Biochemist: The target is an archaeal Fe-S oxidoreductase: MNQITYDLLTKICDKCGGRCCYYAKPPLTEERISILLKNGATFDDILFHSYRKLDCKSTGFCIGYDNGRCRFQAVKPETCVAGPFTFDIQNGMLEIYLKHERLCDLVTFLKENPDVYREQYELALQNIKHLVRSLPKEELTELLKVEEDSTDKVSEVPLQEVFSPDCGN

The starting minibinder is: NNNVQEKLPPAQTQLLADLLQEGKIKGVPPVKIKKVQMAARIEETDEETVYVVALTDEDGIAIVYIITQDKDGNYSGRISMKYDLN

The two are predicted to dock like this:
């Protein structure tokens, strides 16, 4: 994704004010926890029940939310990087979903700009694959019980391909 | 958002820390604690209570323990995360 396109996506999210951070508890791999701790998080910011995830403030916003921006912007969790795409696993398939336009203004822009859509989709897919590979099976199972409404399925990938390395050779 | 993870009182935090240091948690070796960073109850059922303890050992290694107390009062545990933050 080129810098001009990235700047446009960032401006859309800035204008939104970080609405996606409301009631967001992004799942965390062990690797992501270590990165967050090196970047200003503390263990008090993390919930360990069922699967590891970032906590929310009493306001309902994610603990990373700060006046319309994320404290962890440079090191966002995989599901935050993947937005507005979400995922599920059913019948041996990794299913990719896209939020409805009413939930995220980025969706409208992506639908109007197919090249940007493709780049964001590929970024999301790589981050989702990394998350799914990296989570303990027990935590992934608990994460999959969380339902995301107001989404539409846009693709699927055989789960066996998710667990194959994407090393480029 | 109600009661998913509740911080432990200092006395209960110290109890778990002592058990960890004394090697009285089945399934994990004793640890020399530099600092307890966080301790909380994360699940409670009729059969067991589950705790999390995040700490730094004397070598500067961050370790997160998941500790289960069964209905008979016996403690067992596992390491959820172990990482050198230095």
């Amino acid at each position: 994704m080129n810098q001009i396109t990235y700047d446009l996506l960032t401006k859309i999210c800035d204008k939104c004010g970080g609405r996606c951070c409301y009631y967001a508890k992004p799942p965390l791999t062990e690797e992501r926890i270590s990165i967050l701790l090196k970047n200003g998080a503390t263990f008090d910011d993390i919930l360990f029940h069922s699967y590891r995830k970032l906590d929310c403030k009493s306001t309902g916003f994610c603990i990373g939310y700060d006046n319309g921006r994320c404290r962890f912007q440079a090191v966002k969790p995989e599901t935050c990087v993947a937005g507005p795409f979400t995922f599920d696993i059913q019948n041996g398939m990794l299913e990719i979903y896209l939020k409805h336009e009413r939930l995220c203004d980025l969706v409208t822009f992506l639908k109007e700009n197919p090249d940007v859509y493709r780049e964001q989709y590929e970024l999301a897919l790589q981050n989702i694959k990394h998350l799914v590979r990296s989570l303990p099976k027990e935590e992934l199972t608990e994460l999959l019980k969380v339902e995301e409404d107001s989404t539409d399925k846009v693709s699927e990938v055989p789960l066996q391909e998710v667990f194959s390395p994407d090393c480029g050779n | 958002n109600n009661n998913v993870q509740e911080k432990l009182p200092p006395a209960q935090t110290q109890l778990l820390a002592d058990l960890l240091q004394e090697g009285k948690i089945k399934g994990v070796p004793p640890v020399k604690i530099k600092k307890v960073q966080m301790a909380a109850r994360i699940e409670e059922t009729d059969e067991e209570t589950v705790y999390v303890v995040a700490l730094t050992d004397e070598d500067g290694i961050a370790i997160v323990y998941i500790i289960t107390q069964d209905k008979d009062g016996n403690y067992s545990g596992r390491i959820s995360m172990k990482y050198d933050l230095n």

Structural biologist: The structures and the effects of each replacement are all computed predictions, not measurements.

Biochemist: What does K82A do in the binder's fourth strand?

Structural biologist: Lys82 hydrogen-bonds through its backbone to the target's Glu30. Computed binding holds steady, and the parent sequence keeps lysine. Alanine makes the same bond, which suggests that the side chain contributes little.

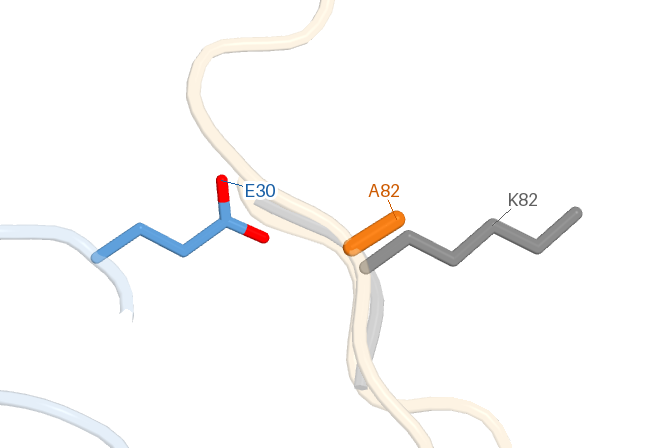
K82A beside the target's Glu30, with the old side chain gray, the new one orange and target residues blue. Dashes in these pictures mark polar contacts in a single prediction; the text follows the consensus of the predictions, so the two can differ.

Biochemist: And L85Y, in the loop after that strand?

Structural biologist: Leu85 rests on the target's Leu37. Computed binding goes up, and this design becomes the parent sequence. Tyr85 only grazes the target's Phe43, but the binder's Tyr83 now reaches Leu37, so the benefit may be indirect.

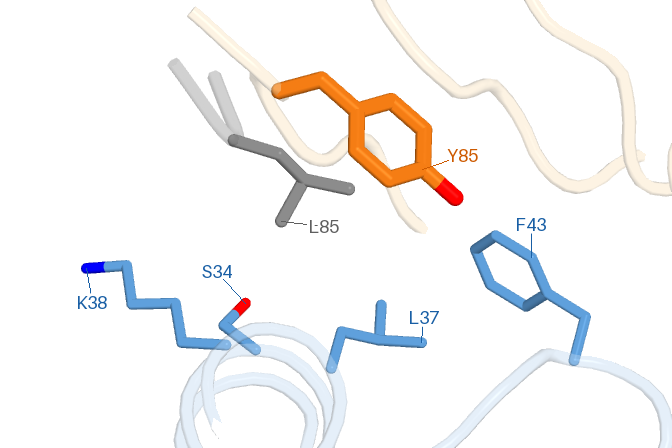
L85Y with the target's Ser34, Leu37, Lys38 and Phe43.

Biochemist: What about S80L, in the fourth strand?

Structural biologist: Ser80 makes a backbone hydrogen bond to the target's Arg52. Computed binding is about level, so serine stays. Leucine lies against the target's Phe48 and Arg52, while the binder's Glu43 loses the target's His49; gain and loss may cancel.

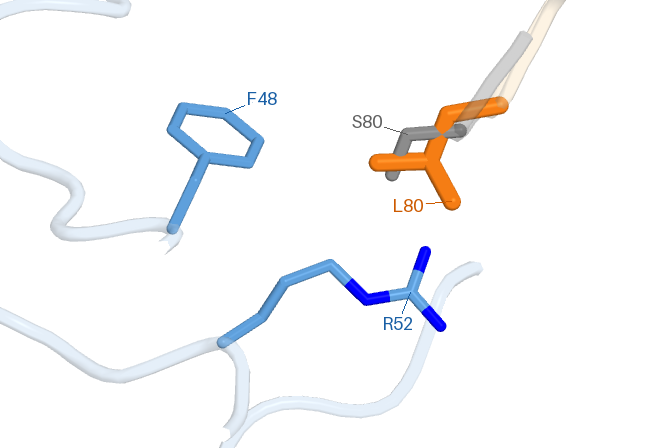
S80L with the target's Phe48 and Arg52.

Biochemist: And N2V, in the N-terminal loop?

Structural biologist: Asn2 just brushes the target's His49. Predicted binding is essentially unchanged, and the replacement is dropped. Valine finds no lasting partner on the target.

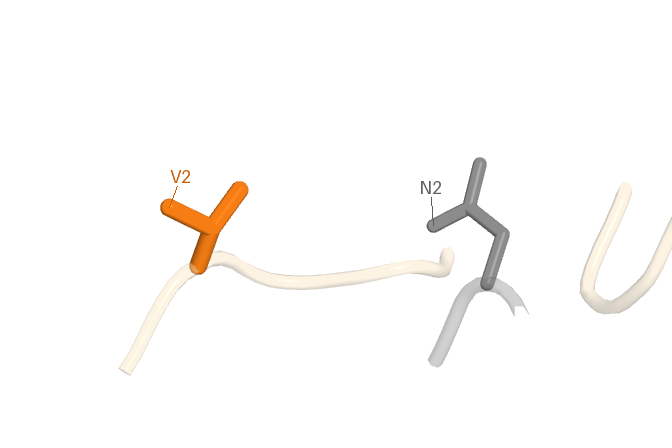
N2V, with the old binder laid onto the new pose and no target residue near enough to draw.

Biochemist: How does S80W fare?

Structural biologist: Ser80 still has its backbone bond to the target's Arg52. This design is expected to be a far weaker binder and is discarded. It cannot be placed reliably on the target, so crowding by the large indole ring is only a guess.

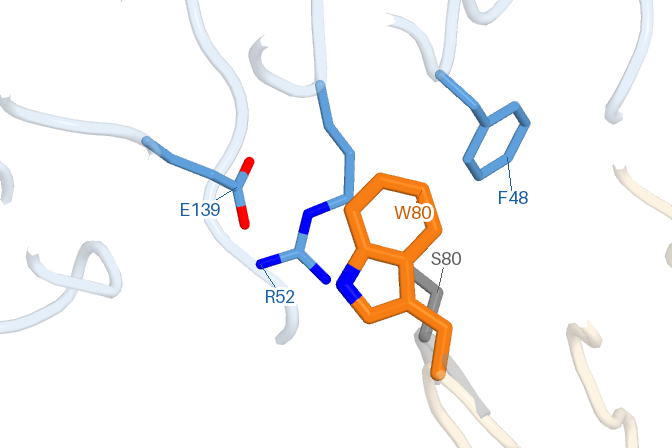
S80W with the target's Phe48, Arg52 and Glu139.

Biochemist: What about Y83L, further along that strand?

Structural biologist: Tyr83 sits against Ser34 and Leu37 on a target helix. Computed binding goes up, and Leu83 joins the parent sequence. It contacts the target's Glu30 and Ser34, while the binder's Tyr85 takes over Leu37. The smaller side chain may fit the helix better, although the binder loses Glu43's contact with the target's His49 and Ser80's bond to its Arg52.

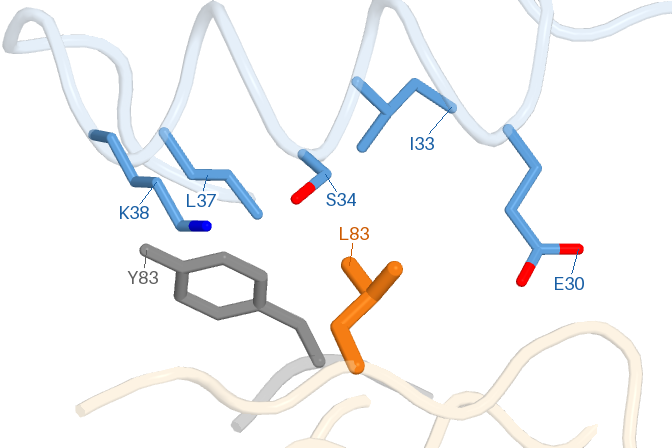
Y83L with the target's Glu30, Ile33, Ser34, Leu37 and Lys38.

Biochemist: What happens with K7N, in the N-terminal loop?

Structural biologist: Lys7 forms a salt bridge with the target's Asp44. Computed binding goes down, so lysine stays. Asparagine, shorter and uncharged, hardly reaches Asp44, and the lost charge pair is the likely cost.

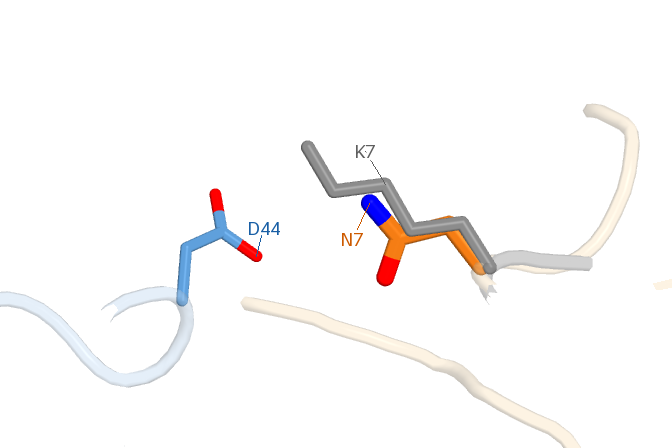
K7N with the target's Asp44.

Biochemist: And K7M?

Structural biologist: This replaces the same lysine paired with the target's Asp44. Computed binding goes down sharply, and the design is set aside. Methionine does lie against Asp44, suggesting that length cannot substitute for charge. Elsewhere, the binder's Asn3 gains the target's His49, and the binder's Leu83 loses the target's Glu30.

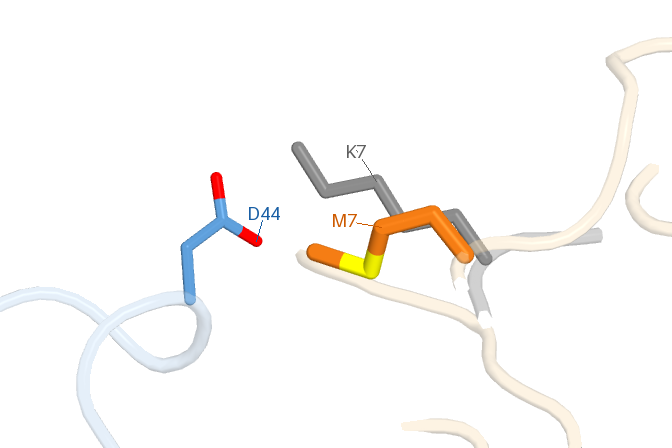
K7M with the target's Asp44.

Biochemist: What does A62M do in the third strand?

Structural biologist: Ala62 touches the target's Phe43. Expected binding is much the same, so alanine remains. Methionine also contacts Phe43, and the binder's Tyr85 gains a hydrogen bond to the backbone of the target's Leu37. There seems to be room here, but little reward for filling it.

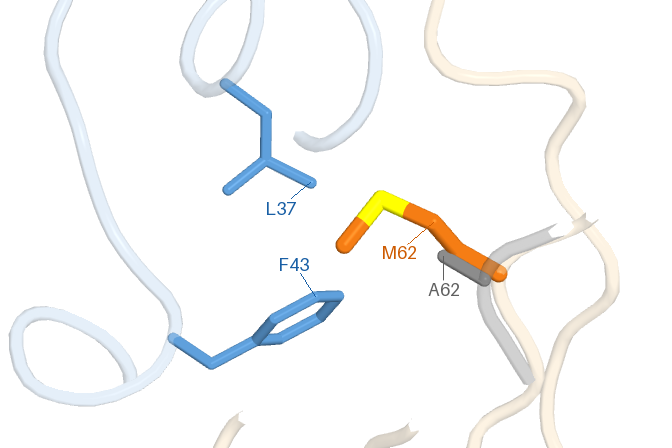
A62M with the target's Leu37 and Phe43.

Biochemist: How about K7L?

Structural biologist: The parent sequence still pairs Lys7 with the target's Asp44. The design is expected to be a much weaker binder and is not kept. Leucine scarcely meets Asp44, again pointing to a need for positive charge.

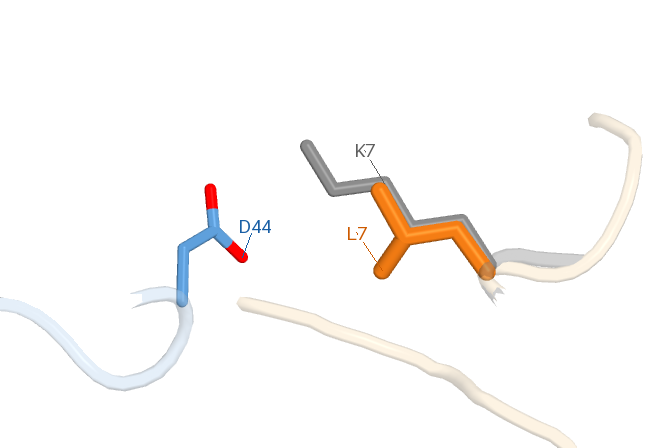
K7L with the target's Asp44.

Biochemist: And D84N, in the C-terminal loop?

Structural biologist: Asp84 has only a glancing contact with the target's Lys38. Computed binding hardly moves, and aspartate stays. Asparagine makes no stable contact, so the acid's charge apparently adds little.

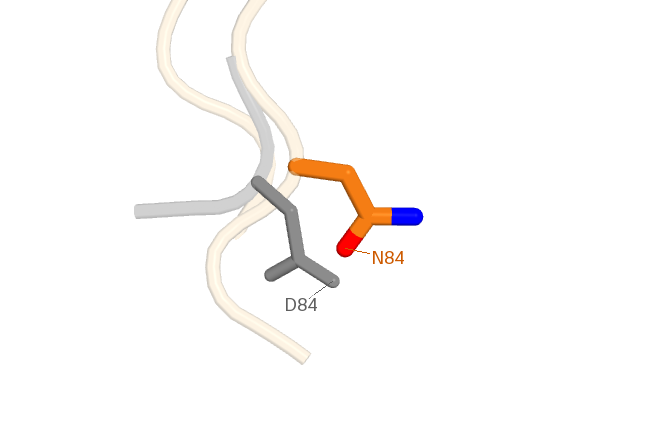
D84N, with no target residue near enough to draw.

Biochemist: What about N2Q?

Structural biologist: In the current parent sequence, Asn2 has no consistent target partner. Predicted binding stays level, so asparagine is retained. The longer glutamine skims the target's His49, probably too lightly to matter.

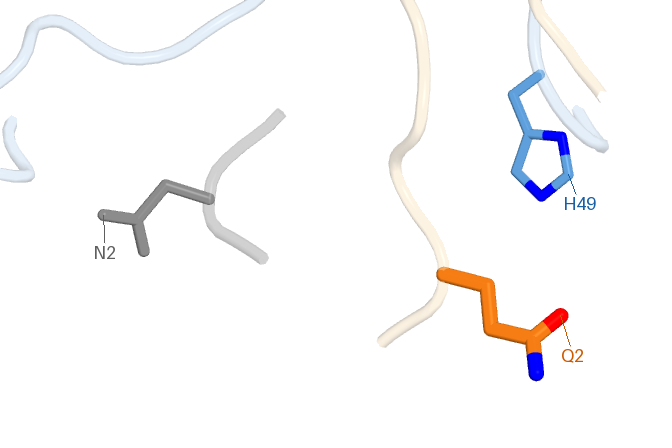
N2Q near the target's His49, with the old binder laid onto the new pose.

Biochemist: What does A54Y do in the second strand?

Structural biologist: Ala54 lies against the target's Phe43. Computed binding goes down steeply, and alanine stays. No dependable arrangement of the complex emerges; plausibly, tyrosine takes up the space that Phe43 needs.

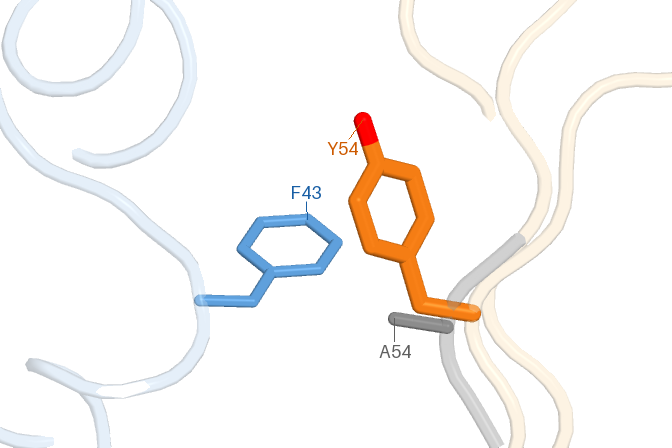
A54Y with the target's Phe43.

Biochemist: And S80L, on the current parent sequence?

Structural biologist: Ser80 now only grazes the target's Glu30 and Arg52. Computed binding goes up, and Leu80 is carried forward. It makes a hydrophobic contact with the target's Phe48. The same replacement is neutral before Y83L; perhaps it pays now because the serine's backbone bond and the binder's Glu43 contact are already gone, leaving less to lose.

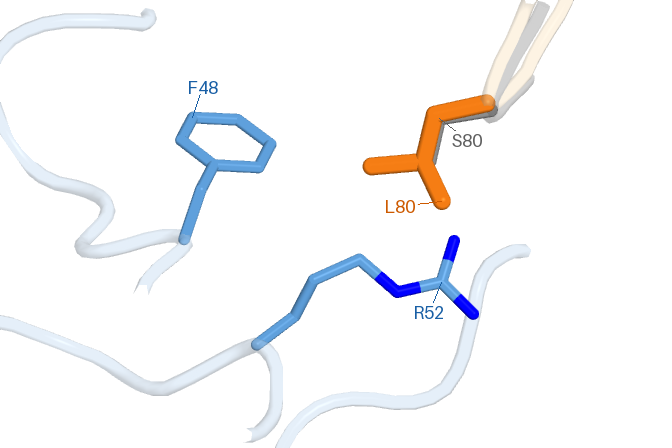
S80L with the target's Phe48 and Arg52.

Biochemist: How does Y85L fare?

Structural biologist: Tyr85 rests on the target's Leu37 and Lys38. This design is expected to be a stronger binder and becomes the parent sequence, restoring the starting residue. Leucine keeps both contacts, and the binder's Met81 gains the target's Phe48. The preference here probably depends on the binder's positions 80 and 83, both changed since L85Y.

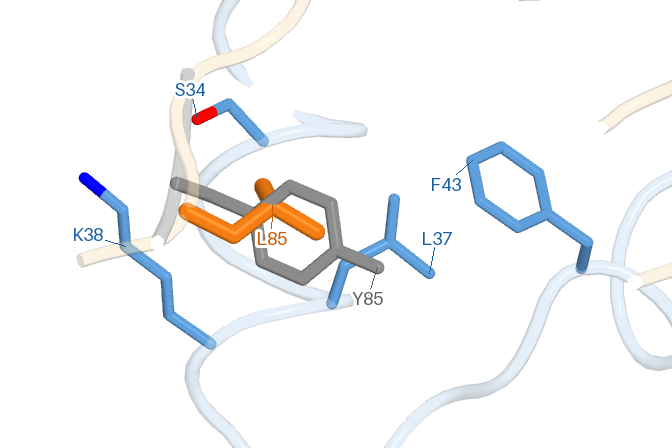
Y85L with the target's Ser34, Leu37, Lys38 and Phe43.

Biochemist: And L85W?

Structural biologist: Leu85 contacts the target's Leu37 and Lys38. Computed binding goes down, so leucine stays. Tryptophan keeps Leu37 but trades Lys38 for the target's Phe43, and the binder's Met81 loses the target's Phe48. Its bulk may shift the adjoining strand.

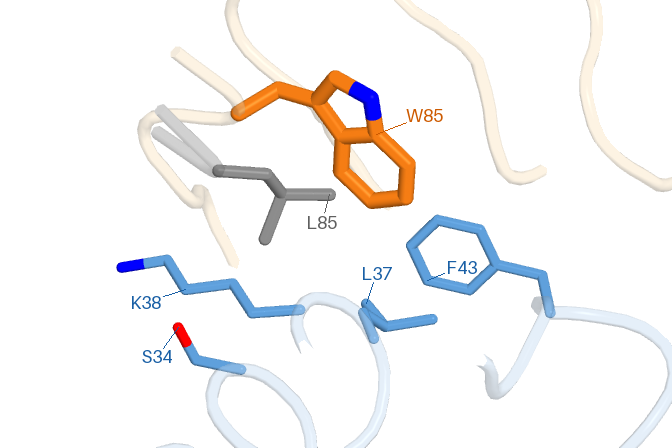
L85W with the target's Ser34, Leu37, Lys38 and Phe43.

Biochemist: What about Q5F, in the N-terminal loop?

Structural biologist: Gln5 hydrogen-bonds to the target's backbone at Ile46 and Phe48 and leans on its Leu47. The design is expected to be a far weaker binder, and glutamine remains. Phenylalanine touches the target's Leu47, Phe48 and His49 but cannot make those bonds, which likely explains the drop. The binder's Leu83 also loses the target's Glu30.

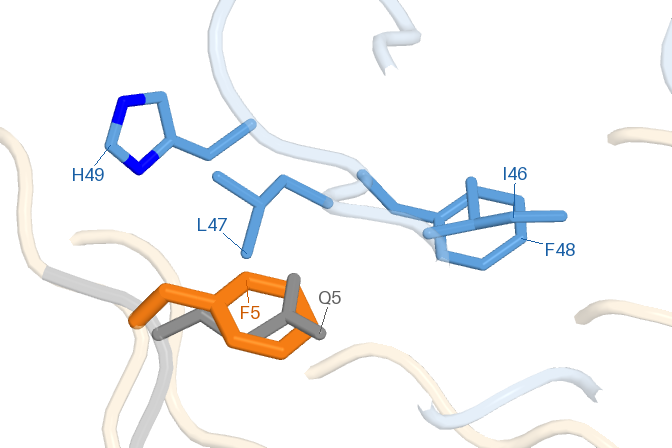
Q5F with the target's Ile46, Leu47, Phe48 and His49.

Biochemist: And N3I, in the same loop?

Structural biologist: Asn3 lightly brushes the target's His49. Computed binding is about the same, and the parent sequence stands. Isoleucine settles against His49, but that contact seems to count for little.

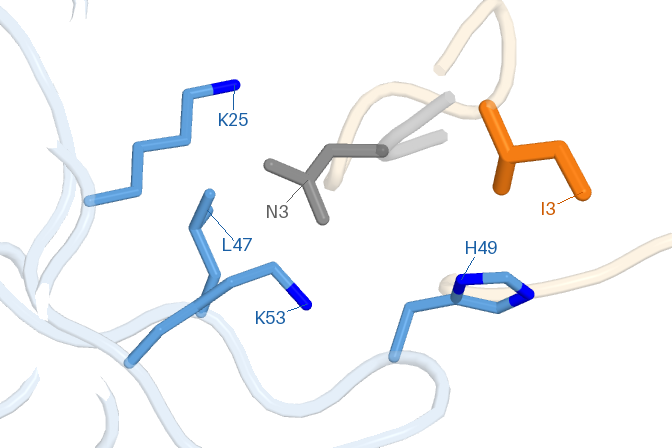
N3I with the target's Lys25, Leu47, His49 and Lys53.

Biochemist: Which design comes out best overall?

Structural biologist: The one carrying S80L and Y83L, with position 85 back at leucine. It is expected to be a far stronger binder than the start: NNNVQEKLPPAQTQLLADLLQEGKIKGVPPVKIKKVQMAARIEETDEETVYVVALTDEDGIAIVYIITQDKDGNYSGRILMKLDLN

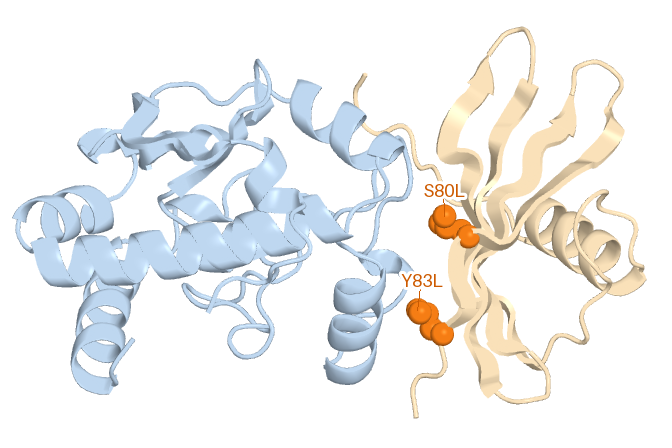
The whole final complex, with the target pale blue, the binder pale orange and side chains that differ from the start as orange spheres.

Biochemist: So what does this target want from a binder?

Structural biologist: The predictions favor a largely hydrophobic sheet against the target's Phe43 and Phe48. The binder's Gln37, Ala54 and Ala62 meet the first ring, its Ile42, Val52, Leu80 and Met81 meet the second, and its Met38 and Val64 touch both. Of these, only positions 54, 62 and 80 are varied here. Along the target helix running through Glu30 to Lys38, the favored combination has leucines at binder positions 83 and 85.

They also favor two polar anchors in the binder's N-terminal loop: Gln5 to hydrogen-bond with the target's backbone, and a positive Lys7 to pair with its Asp44. The replacements tried at binder positions 2, 3, 62, 82 and 84 make little difference. What the predictions disfavor is an uncharged residue at 7, trading the amide at 5 for a hydrophobic ring, tyrosine in place of the small Ala54, and tryptophan at 80 or 85.